The target is a DUF3850 domain-containing protein from Paenibacillus: MTLTREGEHHVKIFPHYYEDVRSGIKKFEIRKDDRDYRVGDELYLNEFDPELNDTTGRYLSTRIIYLVGDPQYCKKGYVVLGIDEVQEHIG

The starting design is an 80-residue minibinder: QKALKKLSKKELAKHKKAIKKIAEQILNNIKSFKKAGLVGVFFSADNPGSYKEQLEVMKDFVAKALGEEALKEVDKILKQ

Computed backbone of the complex, before any changes:
Amino acid sequence: MTLTREGEHHVKIFPHYYEDVRSGIKKFEIRKDDRDYRVGDELYLNEFDPELNDTTGRYLSTRIIYLVGDPQYCKKGYVVLGIDEVQEHIG
Amino acid sequence: QKALKKLSKKELAKHKKAIKKIAEQILNNIKSFKKAGLVGVFFSADNPGSYKEQLEVMKDFVAKALGEEALKEVDKILKQ
């Protein structure tokens, strides 16, 4: 079995930031550079409730439209993602 | 002879403009979350104990993209 590069990424997001992305107020994400993020990939933001220590069942699908990992702008180990094409999904 | 991976002048200007726009959104989010009482605007839910590190990433990006005056504004907001 050969692993194929997936053009989608699944991460957790706290409820207040979830709402800001959902509403269009927040069009970015700052993430550890621990996976192969690329412009054009899908980014799924799964709402995670820290009080429950669990996901809530709703999530956002987004499109990475910008990626900044250049040390001139980003601290080593991090990437800043510009996101758009936001759609809400309820589990 | 290896091809140089350099942005054209036009591509570089577009890239810098997009970076500044993202940095301005970060700054506006810091202002909005502080007003609402939500300090630590960019916590990673994957590692919720890393607030200080994420704050340093945000401040570094703002300073590099928008300059030291924008960083002073962030520091002022967070001190309140």
């Amino acid at each position: 079995m050969t692993l194929t590069r997936e053009g989608e990424h699944h991460v957790k997001i706290f409820p207040h930031y979830y709402e800001d992305v959902r509403s269009g107020i927040k069009k970015f994400e700052i993430r550890k550079d621990d996976r192969d993020y690329r412009v054009g990939d899908e980014l799924y933001l799964n709402e995670f409730d820290p009080e429950l220590n669990d996901t809530t069942g709703r999530y956002l699908s987004t499109r990475i439209i910008y990626l900044v990992g250049d040390p001139q702008y980003c601290k080593k180990g991090y990437v800043v993602l510009g996101i758009d094409e936001v759609q809400e999904h309820i589990g | 002879q290896k091809a140089l991976k350099k942005l054209s002048k036009k591509e570089l200007a577009k890239h810098k403009k997009a970076i500044k726009k993202i940095a301005e959104q970060i700054l506006n989010n810091i202002k909005s979350f502080k007003k609402a009482g939500l300090v630590g605007v960019f916590f990673s839910a994957d590692n919720p104990g890393s607030y200080k590190e994420q704050l340093e990433v945000m401040k570094d990006f703002v300073a590099k993209a928008l300059g030291e005056e924008a960083l002073k504004e962030v520091d002022k907001i967070l001190k309140q």

The site centres on hydrophobic side chains from the target's strands, including F28, I30, Y66, V68 and V80. The binder's first helix runs from target Y66 and Y73 across F28 to Y17, and the loop after it rests against target H16, F14 and K12. The second helix covers target I30, V68, Y73 and V80, with polar contacts to Y78 and K75.

All the structures and binding outcomes here are computed predictions, and none is a measurement. Each variant is built on the template, meaning the best design so far, and mutations always refer to the binder.

Q: What does I19->L/V41->L do to the starting design?

A: It ranks worse. Leucine 19 still meets target V68 and Y73, while leucine 41 keeps a backbone hydrogen bond to target Y17 and adds packing there. However, binder F61 loses target V68 and Y73, so the new shape at 19 may disturb a patch the two helices share.

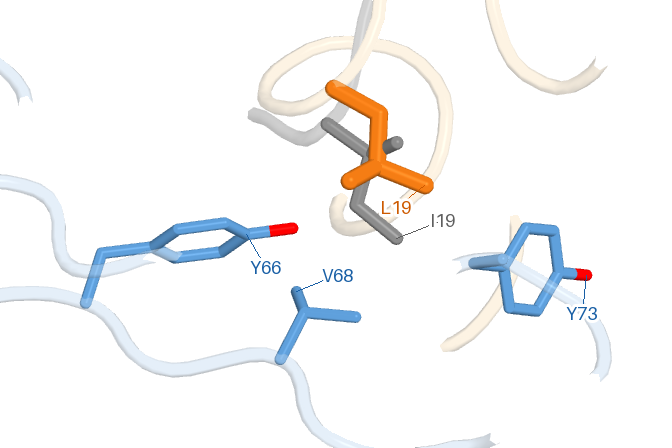
I19->L, with the old side chain in gray, the new one in orange, and target Y66, V68 and Y73 in blue. In every panel, a dashed line is a polar contact in that particular model; the description keeps to bonds found in a majority of the models.

Q: How does K16->R/I19->G fare?

A: Predicted affinity decreases. The variant cannot be placed reliably, so its contacts are unknown. In the template, binder K16 only grazes target Y73, whereas I19 sits against target V68 and Y73. Glycine removes that side chain and tends to destabilize helices, making it the likelier cause.

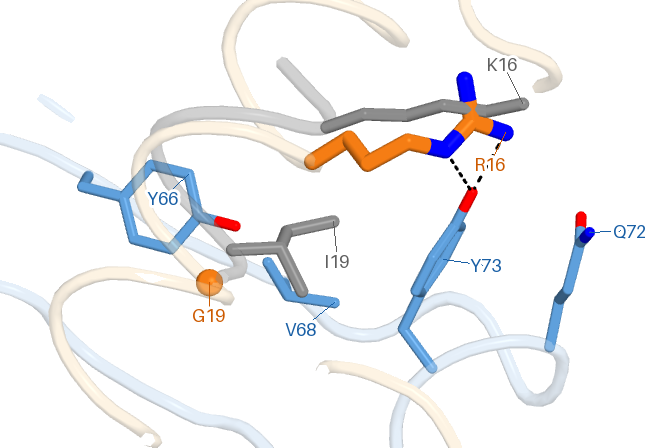
I19->G and K16->R, with target Y66, V68, Q72 and Y73.

Q: What about L38->I/E53->V?

A: This variant ranks worse. In the loop, isoleucine gives up the contact leucine made with target H16. On the second helix, valine still touches target Y78 but cannot hydrogen-bond to it as glutamate did. Either loss could matter.

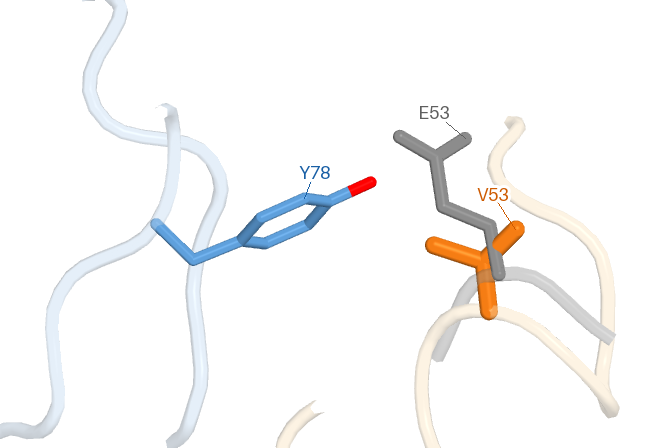
E53->V beside target Y78.

Q: What happens with I19->M/S44->V?

A: Predicted affinity decreases. Valine 44 lies more firmly on target R31 than serine did, but methionine 19 keeps target Y73 and loses V68. Binder F61 also comes off target Y73, again suggesting that the shared patch is sensitive to shape.

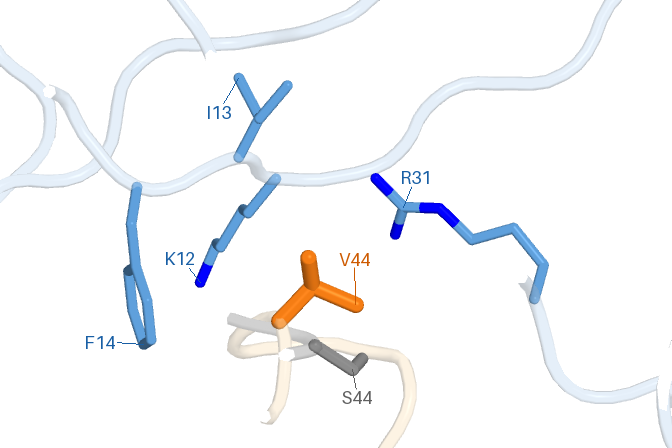
S44->V near target K12, I13, F14 and R31.

Q: Where does V41->A/D60->N land?

A: It ranks about the same, and the template stays. Asparagine 60 hydrogen-bonds to the backbone of target Q72 and Y73, where aspartate hardly made contact. Meanwhile, position 41 loses its bond to target Y17, and binder K64 its bond to target P71. Gains and losses may cancel.

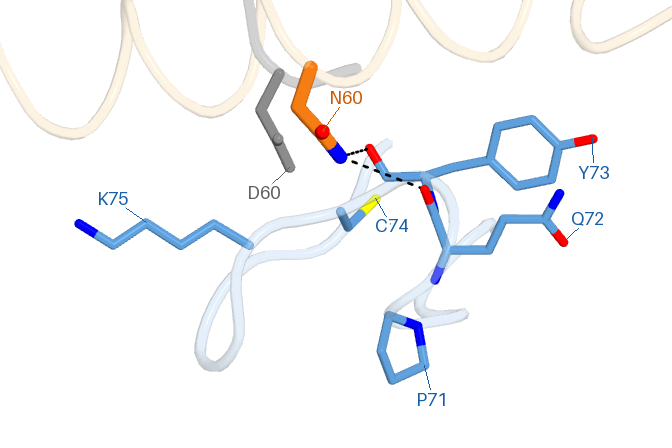
D60->N beside the target loop from P71 to K75.

Q: What does F33->I do alone?

A: Predicted affinity increases, and this becomes the template. Both side chains rest on target Y17, but with the smaller isoleucine the binder shifts. Binder F42 now meets target H16, and binder Y51 packs against target F14 and hydrogen-bonds to its backbone, though binder I22 leaves target F28. The benefit plausibly comes from this reseating.

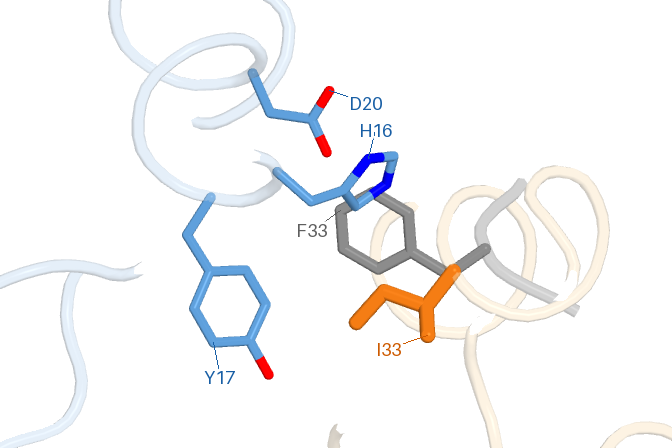
F33->I with target H16, Y17 and D20.

Q: How does A18->V/S32->K compare with the new template?

A: It ranks worse. Position 18 stays on target Y66, while lysine 32 trades serine's hydrogen bonds to target H16 and D20 for a salt bridge with D20. The binder moves, separating its F42 from target H16 and breaking the bond from its Y51 to target F14. The charge pair seems too little compensation.

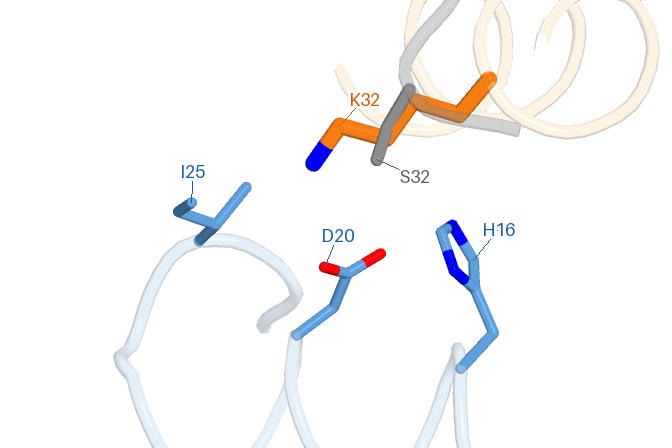
S32->K with target H16, D20 and I25.

Q: What comes of K16->L/E53->F/Q54->Y/M58->Y?

A: Predicted affinity decreases sharply. Hydrophobic contact grows, with leucine 16 on target Y73 and tyrosine 58 reaching target F28. But position 53 loses its salt bridge to target K32 and hydrogen bond to Y78, and position 54 its bond to the backbone of target I30. The added bulk apparently cannot replace these polar links.

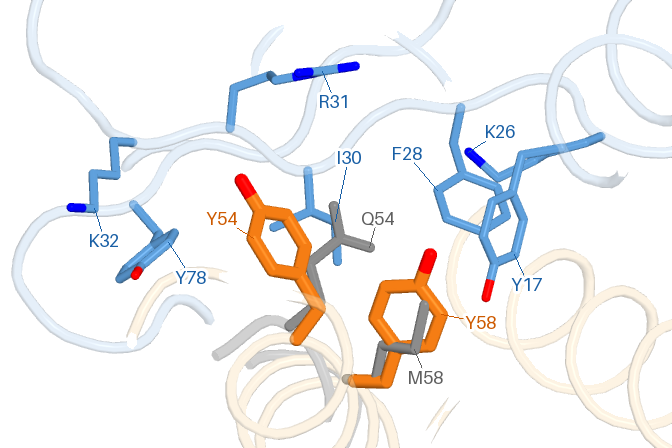
Q54->Y and M58->Y among target residues including Y17, F28, I30 and Y78.

Q: And K16->Q/P48->R/Y51->G/F61->L?

A: The combination ranks worse. Positions 16 and 48 have little or no target contact before or after. Glycine 51 gives up tyrosine's hydrogen bond and its packing against target F14 and Y17, while leucine 61 keeps target Y73 and V80 but misses V68. The lost aromatic rings are the likeliest explanation.

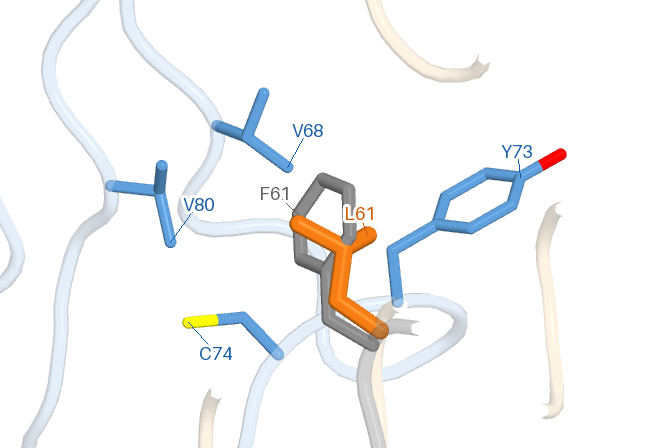
F61->L with target V68, Y73, C74 and V80.

Q: What is the effect of L38->F/Q54->T?

A: Predicted affinity decreases. Phenylalanine 38 leaves target H16 and only brushes Y17. Threonine 54, shorter than glutamine, loses both the packing and the backbone hydrogen bond at target I30. The whole binder also shifts, so the cost is hard to assign.

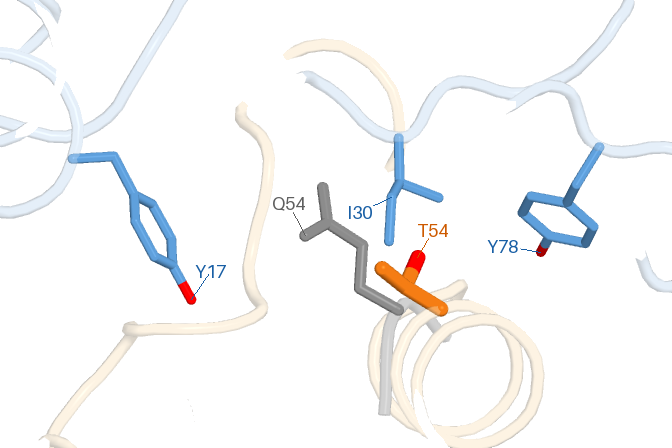
Q54->T with target Y17, I30 and Y78.

Q: How does Q25->R/E53->Q turn out?

A: It ranks worse than the template. Glutamine 25 bonded to the backbone of target K27 and lay against F28, whereas arginine only skims target Y66 in a shifted pose. Glutamine 53 keeps the bond to target Y78 but, being neutral, loses the salt bridge to target K32.

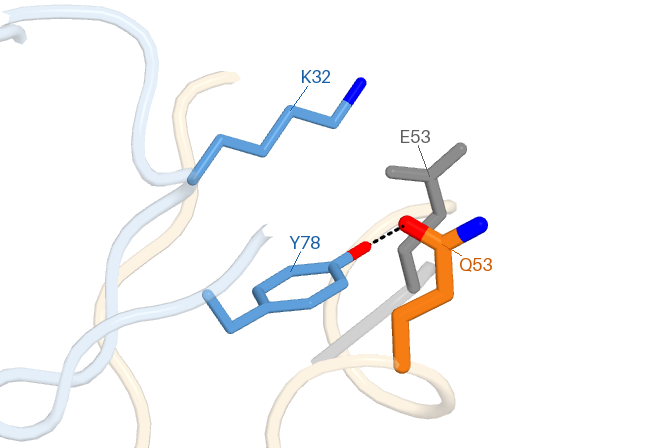
E53->Q with target K32 and Y78.

Q: What does I19->V/D46->E do?

A: It ranks better, and both mutations join the template. Valine keeps isoleucine's contacts with target V68 and Y73, and position 46 has no stable contact either way. Binder H15 gains a hydrogen bond to target D70, while some contacts farther along the helix lapse. The smaller branched side chain may let this end settle, though neither mutation is tested alone.

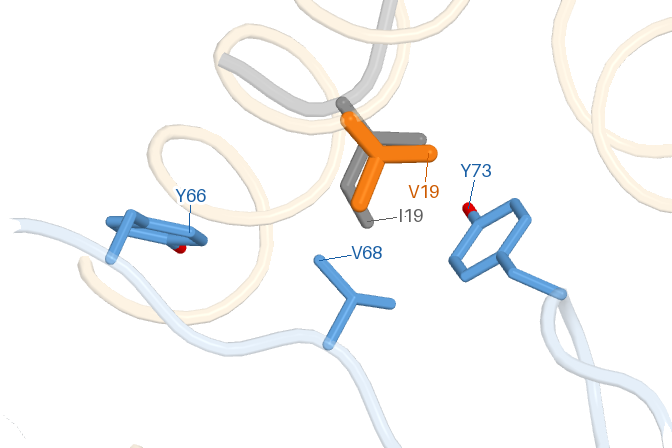
I19->V with target Y66, V68 and Y73.

Q: What follows from Q25->D/F43->W/D60->N/A65->V?

A: A large decrease in predicted affinity. Asparagine 60 again bonds to the target backbone, valine 65 meets target Y73, and position 43 remains marginal. Aspartate 25, however, loses the bond to the backbone of target K27, and binder H15 loses its bond to target D70. These losses may contribute but do not clearly explain so large a drop.

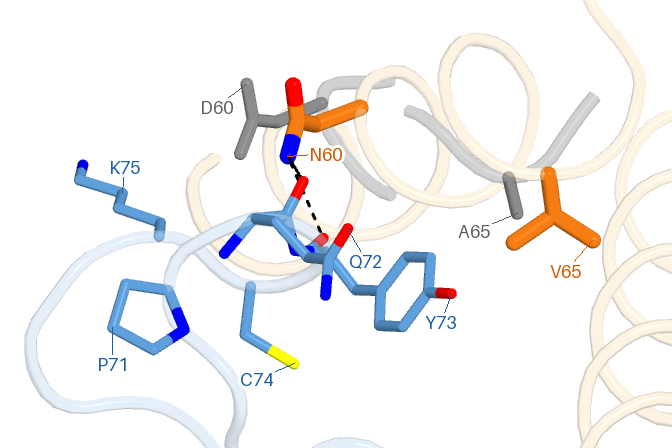
D60->N and A65->V along target residues P71 to K75.

Q: How about V19->A/A36->H/E53->D/K64->R?

A: This one ranks far worse. Alanine 19 no longer reaches target V68, aspartate 53 loses the hydrogen bond to target Y78, and histidine 36 finds no lasting partner. Arginine 64 gains a bond to the backbone of target P71, but the binder shifts and its H15 leaves target Y66 and D70. The side chains at 19 and 53 may be too short.

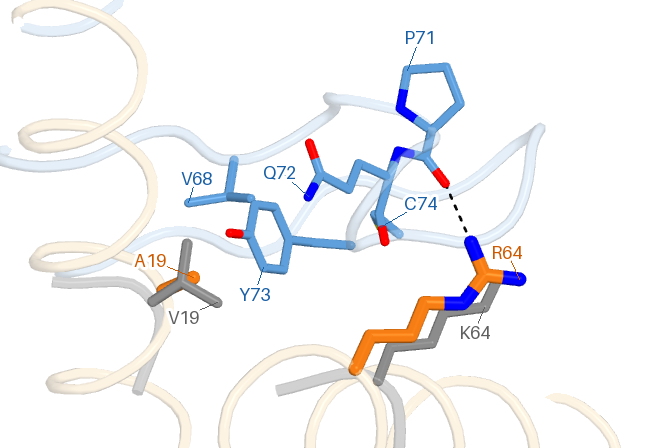
K64->R and V19->A with target V68 and P71 to C74.

Q: Where does I22->E/D60->A rank?

A: Far worse than the template. Position 60 makes little contact either way. Isoleucine 22 sat loosely over target F28, V68 and V80, while glutamate lies against Y66 in an altered pose, and binder N29 loses target Y17. Placing a charge over this hydrophobic surface is probably costly.

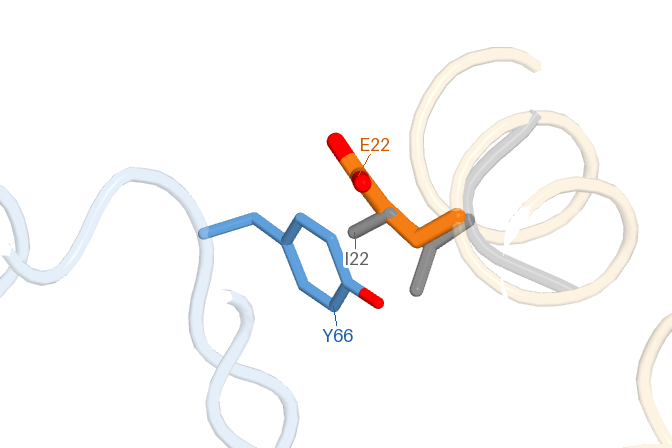
I22->E beside target Y66, with the old binder laid onto the new pose.

Q: What does V19->M do by itself?

A: Predicted affinity decreases. Methionine keeps target Y73 but swaps V68 for Y66. Binder F61 loses target Y73, as in the earlier methionine variant, and binder H15 loses its bond to target D70. This single mutation supports the idea that a compact, branched side chain fits here better than a long, flexible one.

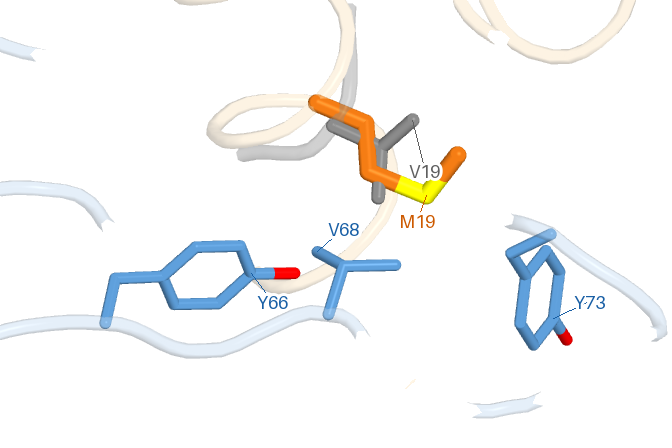
V19->M with target Y66, V68 and Y73.

Q: What happens with Y51->F/E53->K/Q54->P/M58->L?

A: The variant ranks far worse, and its placement is too uncertain to read contacts. The original residues engaged target F14, Y17, Y78, I30 and F28. Proline could disrupt the second helix, and lysine 53 could be repelled by target K32, but both ideas are inferences.

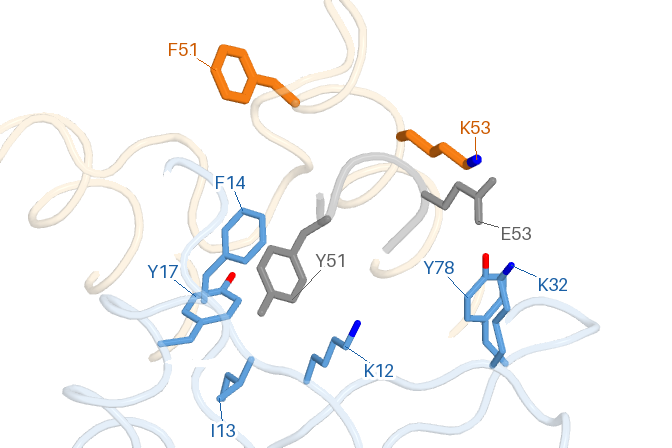
Y51->F and E53->K laid onto the earlier design's pose, near target F14, Y17, K32 and Y78.

Q: And with Q25->Y/E53->K?

A: Predicted affinity decreases steeply, again without a trustworthy model of the complex. The mutations replace residues that hydrogen-bonded to the backbone of target K27 and to target Y78. The recurring charge reversal at 53 is suspect, although tyrosine 25 may share the blame.

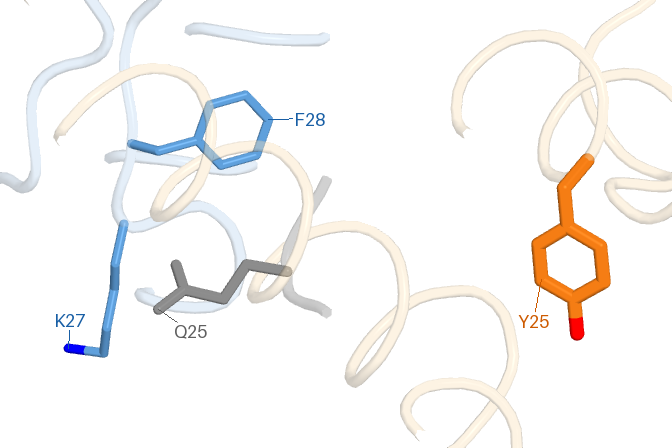
Q25->Y laid onto the earlier design's pose, with target K27 and F28.

Q: How does I26->A/N29->E/N47->D/P48->Q fare?

A: It ranks better and becomes the template. Position 47 had no stable contact, but aspartate lies against target V11 and K12, bonds to the K12 backbone, and uses its own backbone to bond to target R31. Glutamine 48 packs against target F14 and Y17 and bonds to the F14 backbone, where proline made only glancing contact.

Alanine 26 stays on target F28. Glutamate 29 loses a hydrogen bond to target Y17 and reaches K26 and D20, the latter an unfavorable like charge. Binder F42 also loses its packing, and binder Y51 its hydrogen bond. The newly engaged loop plausibly outweighs these costs, but no single mutation can take the credit.

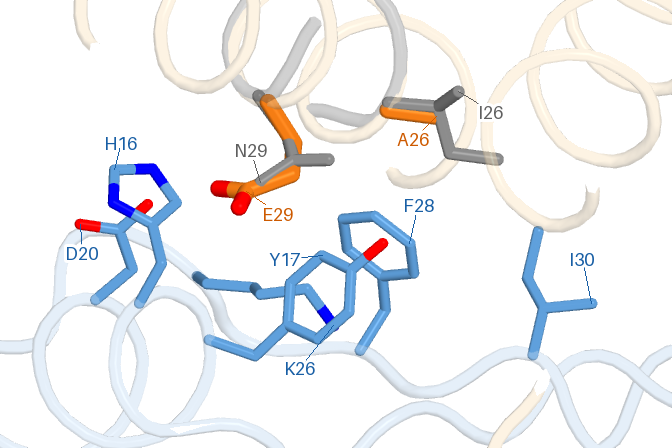
N29->E and I26->A among target residues including Y17, D20, K26 and F28.

That variant is the best overall. It carries I19->V/I26->A/N29->E/F33->I/D46->E/N47->D/P48->Q, ranks far better than the start, and has a confidently predicted interface.

Its sequence is: QKALKKLSKKELAKHKKAVKKIAEQALNEIKSIKKAGLVGVFFSAEDQGSYKEQLEVMKDFVAKALGEEALKEVDKILKQ

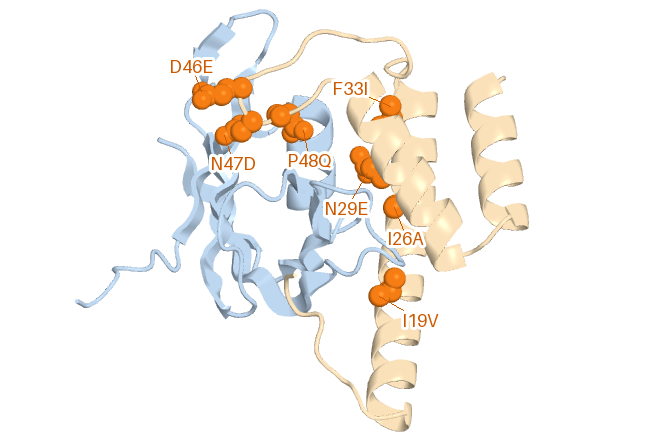
The final complex, with the target in pale blue, the binder in pale orange, and side chains that differ from the start as orange spheres.

So what does this target want? The predictions favor a closely fitted hydrophobic face. Binder position 19 suits a beta-branched residue such as valine against target V68 and Y73, and position 33 does better with isoleucine than phenylalanine on target Y17. Binder I22, M58 and F61 cover the surface around target F28, I30 and V80, while binder L38 and Y51 meet the rings around target H16.

Around that face, the predictions favor polar side chains with enough reach to hydrogen-bond: binder H15 to target Y66 and D70, S32 to target H16 and D20, and E53 to target Y78. The target's backbone is a partner too, taking bonds from binder Q25, D47, Q48 and Q54.

The changes to avoid appear to be a long or tiny side chain at 19, a charge at 22, replacing the glutamate at 53 or the glutamine at 25, and trading polar links for aromatic bulk. Most of these lessons come from combined mutations, so the firmest are the two tested alone: isoleucine over phenylalanine at 33, and valine over methionine at 19.